# Side-chain and backbone requirements for a minibinder against a bacterial hydro-lyase domain

An exposed β-strand edge poses a double chemical problem: its backbone needs hydrogen-bond partners, while the nonpolar side chains around it need cover from water. Here an 82-residue minibinder laid a strand and two helices against such a site on a bacterial Fe-S hydro-lyase tartrate dehydratase beta-type catalytic domain-containing protein. All structures and binding outcomes were computed, not measured.

Target sequence: MAKIVKIITPLTDEVVSNLKAGDMVSITGYIYTGRDAAHKRLFSLLQKGEKLPIEIRNQIIYYVGPAPAKPGYACGAAGPTTSYRMDPYAPALLDKGLKGMIGKGLRSKEVIESMKKNNAVYFHPLYIFSISLA

Starting binder sequence: VELSDRDLRRLLDAAVDEIAEELGDDPDDEAAKKVEMMVFIVPYGVYADDDDDDDRYLTEAEYDRAILRAFRRLMRELEAAQ

Here is the predicted structure of the unmutated complex.
Amino acid sequence: MAKIVKIITPLTDEVVSNLKAGDMVSITGYIYTGRDAAHKRLFSLLQKGEKLPIEIRNQIIYYVGPAPAKPGYACGAAGPTTSYRMDPYAPALLDKGLKGMIGKGLRSKEVIESMKKNNAVYFHPLYIFSISLA
Amino acid sequence: VELSDRDLRRLLDAAVDEIAEELGDDPDDEAAKKVEMMVFIVPYGVYADDDDDDDRYLTEAEYDRAILRAFRRLMRELEAAQ
Repeated sequence: MAKIVKIITPLTDEVVSNLKAGDMVSITGYIYTGRDAAHKRLFSLLQKGEKLPIEIRNQIIYYVGPAPAKPGYACGAAGPTTSYRMDPYAPALLDKGLKGMIGKGLRSKEVIESMKKNNAVYFHPLYIFSISLA
Repeated sequence: VELSDRDLRRLLDAAVDEIAEELGDDPDDEAAKKVEMMVFIVPYGVYADDDDDDDRYLTEAEYDRAILRAFRRLMRELEAAQ
């Protein structure tokens, strides 16, 4: 039975234990945004053993950034990319404590296994009520 | 009258595009954004905990149907709250 669950970031193990596949979730709080270029940068830092510029433990990353320009336009609107493009990078971030990912499309077996190992959750976006830009 | 699945999918896609436009790309990756948003937990939780160890991925069609069903429920909830 699907239900609407309200959560407030950060996304801890306790919070995740109350979530089930098929739930609709209302998220209130801070999230990060980024897609393949941002993920590649973070991954490179991890491979070099360097400190990340952000604290990702118990955080959520929304896979969004500038969309490819439409034909005849200078740039596209920001939008979610297909999440599989982040699959090469996601397990390393999950191992460092990332708990949530928001995006569209299926994930690889490796990412799904990493989510199980790290008690992490993958969400598809449905609707936004507000964004604070401050 | 309820929307067809095709029209509902177009509405979902537009809602998701709007989310992305409102979030934008933060040129400073170190900044987080405060949101209030609805999401759906994708049902990847088919585990092989019986004698057959094959986990099953959702097909793209199954994934799309699950998302669309959740969005239809959300639209009903938002309409009822008016």

Each mutant was made from, and compared with, the best design so far, and its mutations were kept only if predicted binding improved. All mutations refer to the binder.

## p.Ala20Asp, p.Glu30Leu and p.Val39Ala

Ala20, in the first helix, grazed target Val64, and loop residue Glu30 touched target Ile54. Val39, in the strand, lay against target Val25, Ile27, Ile102 and Phe123. The predicted effect on binding was positive, and all three mutations were carried forward.

Asp20 formed a hydrogen bond to target Tyr62 and a salt bridge with target Lys104, while Leu30 covered target Ala38, Leu42 and Ile54. Ala39 kept only its backbone bond to target Val25 and its contact with Phe123. The new charge pair and nonpolar cover plausibly outweighed the lost packing, although no mutation was tested alone.

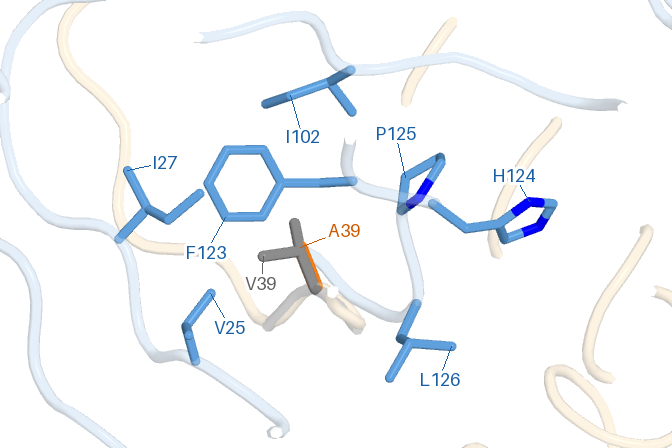
p.Val39Ala, with the old side chain gray, the new one orange and target residues including Val25, Ile27 and Phe123 blue. Here and below, any dashes link polar atoms that lie close in one sampled model; the text goes by what most predictions agree on, which may be fewer bonds.

## p.Arg9Ile and p.Val42Asn

Arg9 had no steady target contact, whereas Val42, just beyond the strand, paired with the backbone of target Tyr122 and touched Phe123. Swapping in these mutations left a weaker predicted binder. Ile9 remained unengaged and Asn42 kept valine's contacts, while target Lys104 switched its salt bridge from binder Asp20 to Asp13. These contacts did not clearly explain the loss.

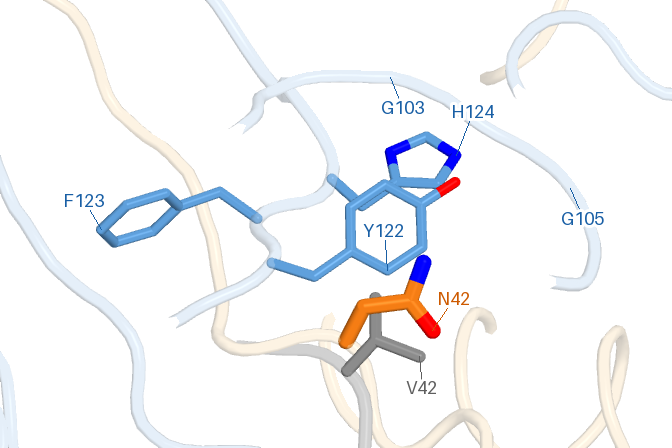
p.Val42Asn beside target Tyr122, Phe123 and His124.

## p.Ile19Val and p.Ala31Ile

Ile19, in the first helix, rested on target Tyr62, Tyr127 and Ile128, and loop residue Ala31 bonded through its backbone to target Thr33. When these mutations were introduced, predicted affinity held. Val19 kept those partners and added target Pro125. Ile31 retained its bonds, probably because they required no particular side chain.

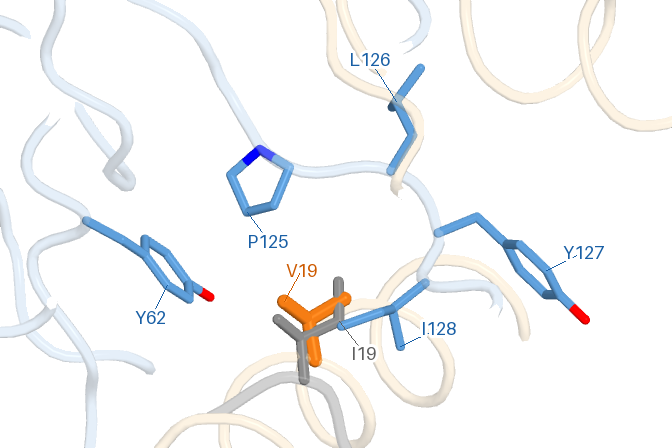
p.Ile19Val among target Tyr62, Pro125, Tyr127 and Ile128.

## p.Glu60Lys and p.Asp64Glu

In the second helix, Glu60 only brushed target Leu106, and Asp64 skirted target Ala77 and Ala78. The computed effect on binding was neutral. Lys60 stayed marginal and Glu64 had no steady partner, suggesting that both lay too far out to matter much.

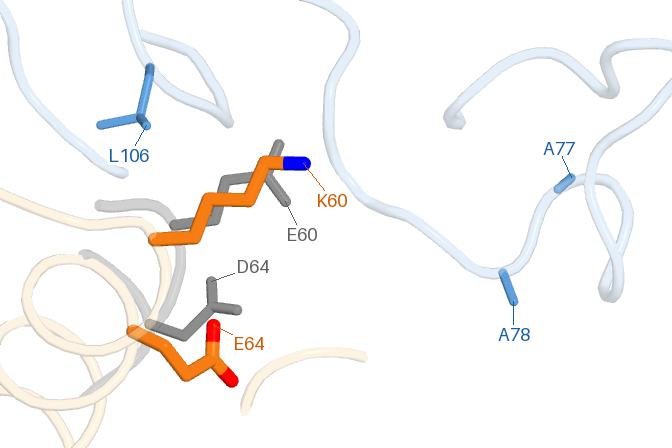
p.Glu60Lys and p.Asp64Glu with target Ala77, Ala78 and Leu106.

## p.Lys33Arg and p.Met37Ile

In the strand, Lys33 paired with the backbone of target Ile31, and Met37 contacted target Tyr62, Ile102, Pro125 and Ile128. The swaps left an equally good predicted binder. Arg33 reached target Ile131 and Leu133, while Ile37 exchanged target Ile102 and Pro125 for packing against Ile27. Gains and losses may have cancelled.

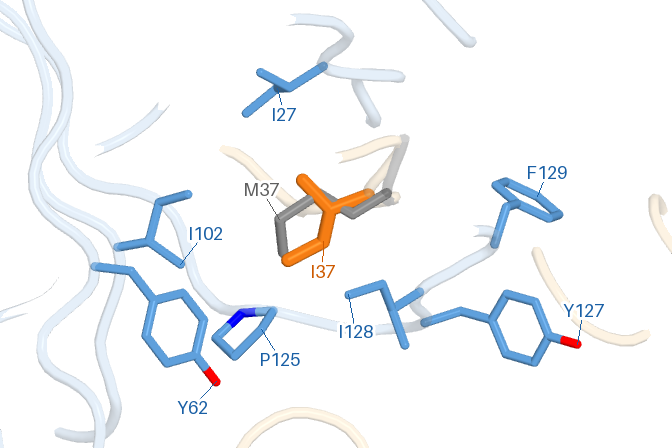
p.Met37Ile amid target Ile27, Tyr62, Ile102 and Pro125.

## p.Val35Thr, p.Phe40Tyr and p.Leu58Arg

Strand residue Val35 touched target Ile31 and Ile128, Phe40 touched target Gly22 and Leu126, and loop residue Leu58 grazed target Leu106. With these mutations in place, modelled affinity held. Thr35 lost target Ile128, Tyr40 kept its partners and Arg58 had no steady contact. The similar shapes of the strand replacements probably limited the disturbance.

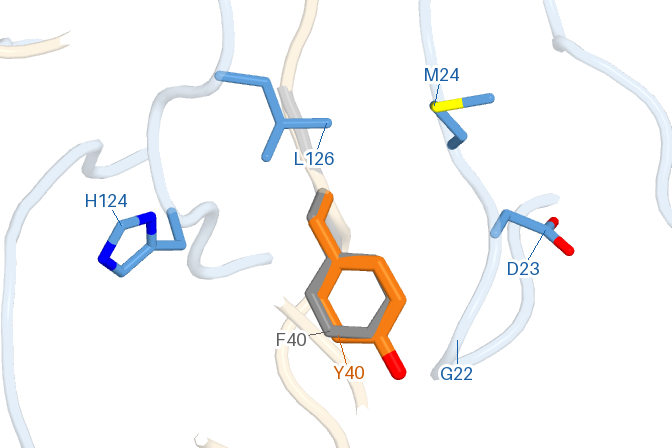
p.Phe40Tyr near target Gly22, His124 and Leu126.

## p.Ala32Ser, p.Tyr57Thr and p.Arg65Gln

Ala32 began the strand against target Tyr32, loop residue Tyr57 leaned on target Lys109 and Ile112, and Arg65 had no steady partner. The predicted effect was neutral. Ser32 kept its contact, Gln65 stayed free and Thr57 largely withdrew. New contacts from binder Tyr44 to target Leu106 and Arg107 may have compensated.

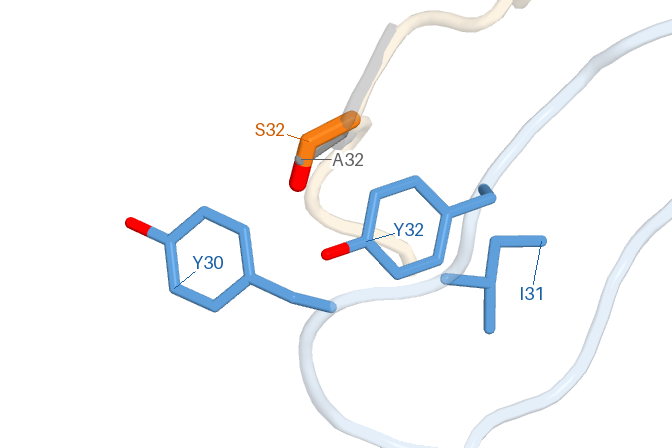
p.Ala32Ser alongside target Tyr30, Ile31 and Tyr32.

## p.Lys34Tyr and p.Asp54Gln

Strand residue Lys34 lay over target Gly29 and Tyr30, while loop residue Asp54 made no lasting contact. Exchanging them left a binder expected to be equally good. Tyr34 added target Thr28 and Gln54 remained free. Position 34 kept its backbone bond to target Ser132, which perhaps mattered more than its side chain.

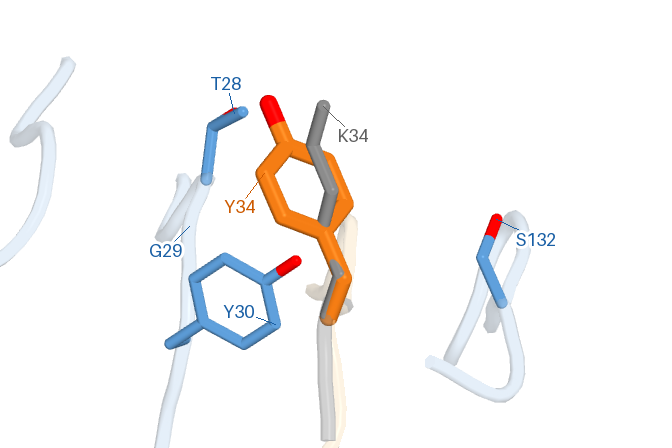
p.Lys34Tyr with target Thr28, Gly29, Tyr30 and Ser132.

## p.Asp17Glu and p.Arg73Lys

Asp17 had no steady partner, while Arg73, in the second helix, touched target Met24 and hydrogen-bonded to the backbone of target Ala2. When both were replaced, predicted affinity held. Glu17 stayed free, and Lys73 kept the packing but lost the hydrogen bond, which therefore seemed dispensable.

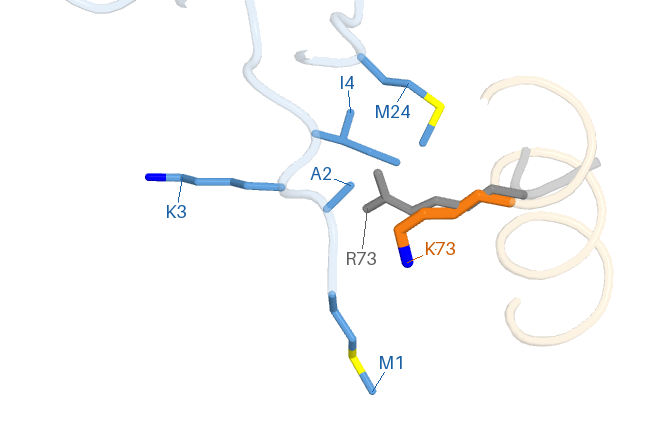
p.Arg73Lys near target Ala2 and Met24.

## p.Arg6Glu and p.Ala32Leu

Arg6, in the first helix, lacked a steady contact, and Ala32 touched target Tyr32. The modelled effect on binding was neutral. Glu6 found no partner, while Leu32 spanned target Tyr30 and Tyr32. Extra cover for these rings apparently offered little.

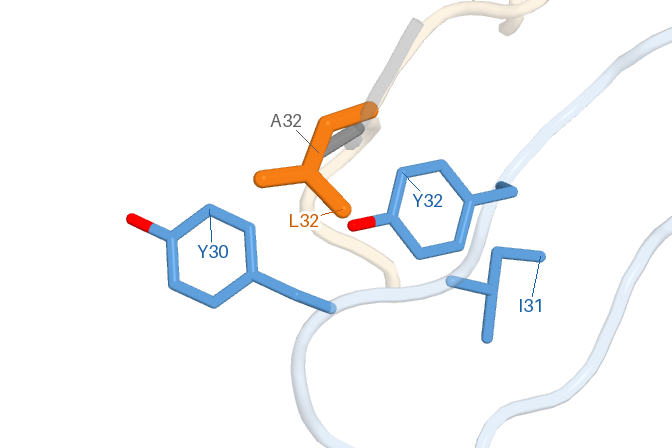
p.Ala32Leu beside target Tyr30 and Tyr32.

## p.Met38Phe and p.Ala39Tyr

Strand residue Met38 contacted target Ile4, Val25, Ser26, Tyr127 and Phe129, and Ala39 touched target Phe123. Swapping in the aromatics left an equally good predicted binder. Tyr39 added packing against target Val25, Ile27, Ile102 and Pro125, but Phe38 lost target Val25 and binder Met37 lost target Ile102 and Pro125. With the strand still paired, packing seemed mainly to have been redistributed.

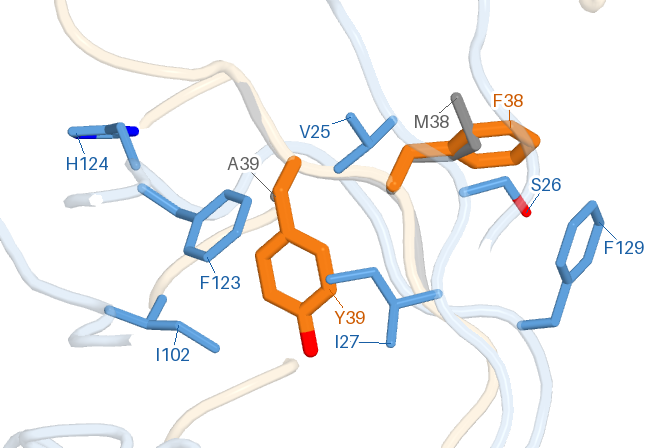
p.Met38Phe and p.Ala39Tyr among target Val25, Ile27, Ile102, Phe123 and Phe129.

## p.Arg9Glu and p.Glu22Gln

In the first helix, Arg9 was unengaged and Glu22 rested on target Ile131. When the mutations were introduced, computed affinity held. Glu9 stayed free and Gln22 kept the contact, which probably relied on side-chain carbons rather than charge.

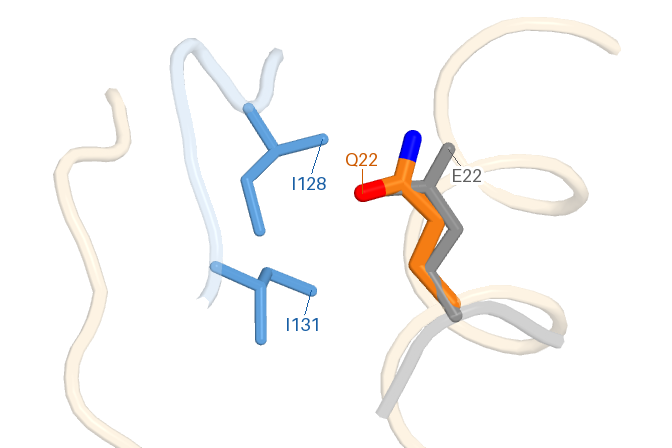
p.Glu22Gln with target Ile128 and Ile131.

## p.Ala31Ser, p.Leu58Phe and p.Tyr63Gln

Ala31 bonded to target Thr33 and Leu58 grazed target Leu106. Tyr63, in the second helix, touched that same leucine and hydrogen-bonded to target Gly105 and His124. The predicted effect was neutral. Ser31 remained bonded, Phe58 stayed marginal and Gln63 kept only target Leu106. The tyrosine's bonds appeared nonessential, though a new contact between binder Leu12 and target His124 may have compensated.

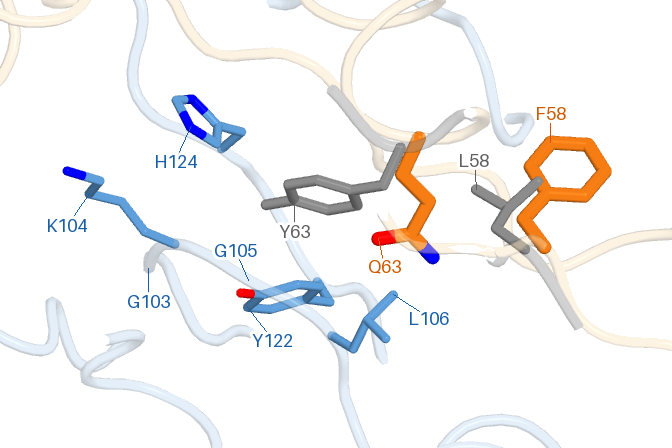
p.Tyr63Gln and p.Leu58Phe near target Gly105, Leu106 and His124.

## p.Asp28Glu, p.Ala39Pro and p.Phe71Leu

Loop residue Asp28 brushed target Ala37 and Arg41, Ala39 paired with the backbone of target Val25, and Phe71, in the second helix, touched target Leu126. These swaps left a far weaker predicted binder.

Glu28 stayed peripheral and Leu71 kept its partner, but the binder shifted. Pro39 paired with target Leu126 instead, and binder Asp20 lost its salt bridge. Proline lacks the amide hydrogen used in strand pairing, making it the likeliest cause, although it was not tested alone.

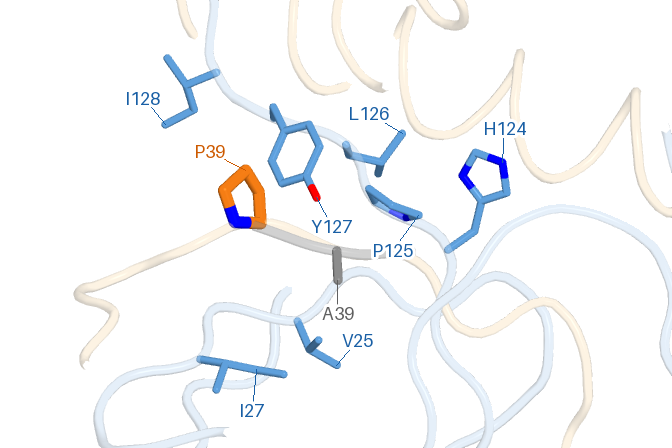
p.Ala39Pro with target Val25, Leu126 and Tyr127.

## p.Val42Glu and p.Leu74Phe

Val42 lay against target Tyr122 and Phe123, and Leu74, in the second helix, against target Met24 and Leu126. With both mutations in place, predicted affinity held. Both positions kept their partners, which may explain the tolerance, and Glu42 added target His124. Target Lys104 again switched from binder Asp20 to Asp13, so that switch alone was unlikely to explain the earlier loss with p.Arg9Ile and p.Val42Asn.

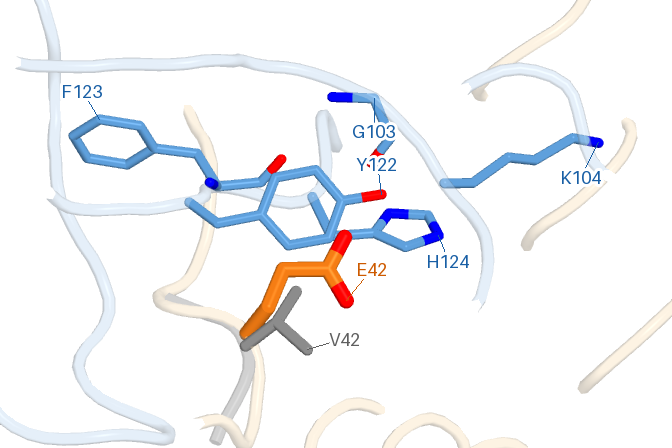
p.Val42Glu with target Lys104, Tyr122, Phe123 and His124.

## p.Leu23Val, p.Ala39Gly and p.Phe71Ala

Leu23, in the first helix, contacted target Thr33, Tyr62 and Ile131. Ala39 touched target Phe123, and Phe71 covered target Leu126. The computed effect on binding was negative. Val23 traded target Tyr62 for Val64, Gly39 kept only its backbone bond and Ala71 scarcely reached its partner. Thinner nonpolar packing and a more flexible strand were plausible causes, but could not be separated.

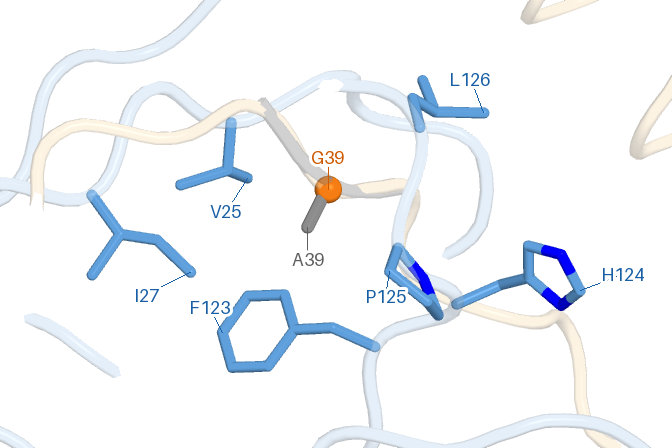
p.Ala39Gly beside target Val25, Ile27 and Phe123.

## p.Lys33Arg and p.Ile67Val

Lys33 made only a backbone pairing with target Ile31, and Ile67, in the second helix, touched target His124. Swapping in these mutations left a stronger predicted binder, and both were carried forward.

Arg33 again added target Ile131 and Leu133, Val67 kept its contact, and binder Asp20 and Pro27 gained target Gly65 and Val64, respectively. Arginine's long chain and flat guanidinium group can cover nonpolar surface, which may have helped. The same mutation had been neutral alongside p.Met37Ile, however, so either that partner masked a benefit or p.Ile67Val contributed here.

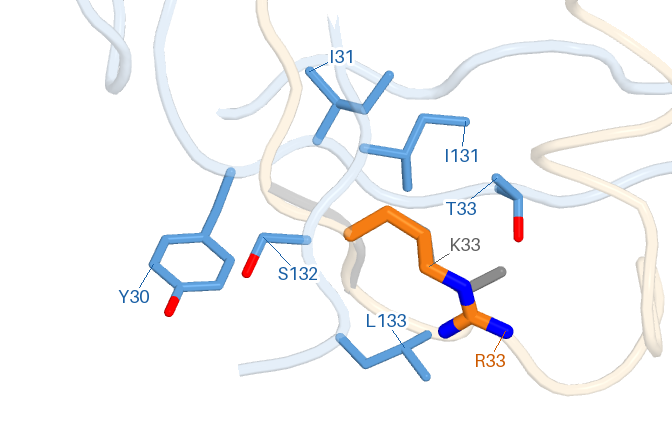
p.Lys33Arg near target Ile31, Ile131 and Leu133.

## p.Phe40Ala and p.Leu78Arg

Phe40 contacted target Gly22 and Leu126, and Leu78, late in the second helix, rested on target Phe129. When these mutations were introduced, predicted affinity fell. Ala40 lost target Gly22, Arg78 moved to target Tyr127, and binder Val42 lost its hold on target Tyr122. Removing the ring may have loosened the strand's end, and a charge may have suited the aromatic patch less than leucine did.

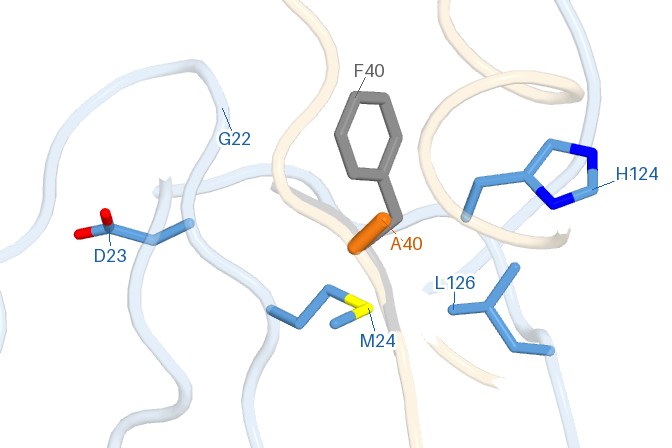
p.Phe40Ala with target Gly22, His124 and Leu126.

## p.Arg33Gln, p.Pro43Gln and p.Leu58Lys

Arg33 paired with target Ile31 and covered Ile131 and Leu133. In the loop after the strand, Pro43 brushed target Ala21 and Gly22, and Leu58 grazed target Leu106. The predicted effect was strongly negative. The mutant could not be placed reliably on the target, so contacts offered no explanation. Loss of arginine's packing or proline's rigidity may have contributed.

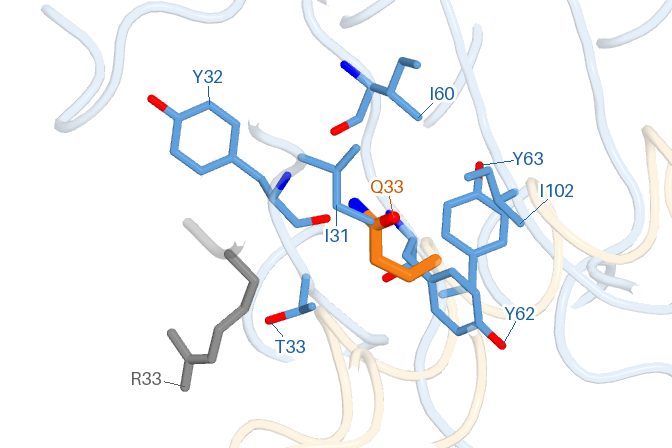
p.Arg33Gln, overlaid on the earlier design's pose, with target Ile31, Tyr32 and Thr33.

## What the predictions favored

The best design overall combined p.Ala20Asp, p.Glu30Leu, p.Lys33Arg, p.Val39Ala and p.Ile67Val. It was predicted to bind better than the starting design, with a confidently modelled interface.

Final binder sequence: VELSDRDLRRLLDAAVDEIDEELGDDPDDLAARKVEMMAFIVPYGVYADDDDDDDRYLTEAEYDRAVLRAFRRLMRELEAAQ

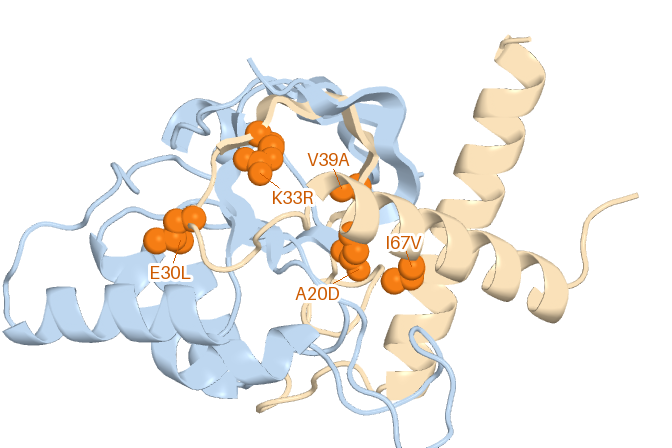
The final complex, with the target pale blue, the binder pale orange and side chains differing from the start as orange spheres.

The predictions favored a binder whose residues 31 to 42 paired through the backbone with target strands on both sides. Nonpolar side chains at binder positions 37, 38, 40 and 41 carried much of the packing, with either phenylalanine or tyrosine at 40. The helices added nonpolar cover, from positions 19 and 23 around target Tyr62 and from 71, 74 and 78 around target Leu126 and Phe129.

The gains came in combinations: aspartate at 20 facing target Lys104, with leucine at 30 and alanine at 39, then arginine at 33 over target Ile131 and Leu133, with valine at 67. Added bulk at 32, 34 or 39 and most peripheral charge changes brought no predicted benefit.

Although always judged alongside other mutations, the changes that the predictions argued against were proline or glycine at 39, alanine in place of the rings at 40 and 71, and arginine at 78. They also disfavored isoleucine at 9 with asparagine at 42 and, much more strongly, glutamines at 33 and 43 with lysine at 58.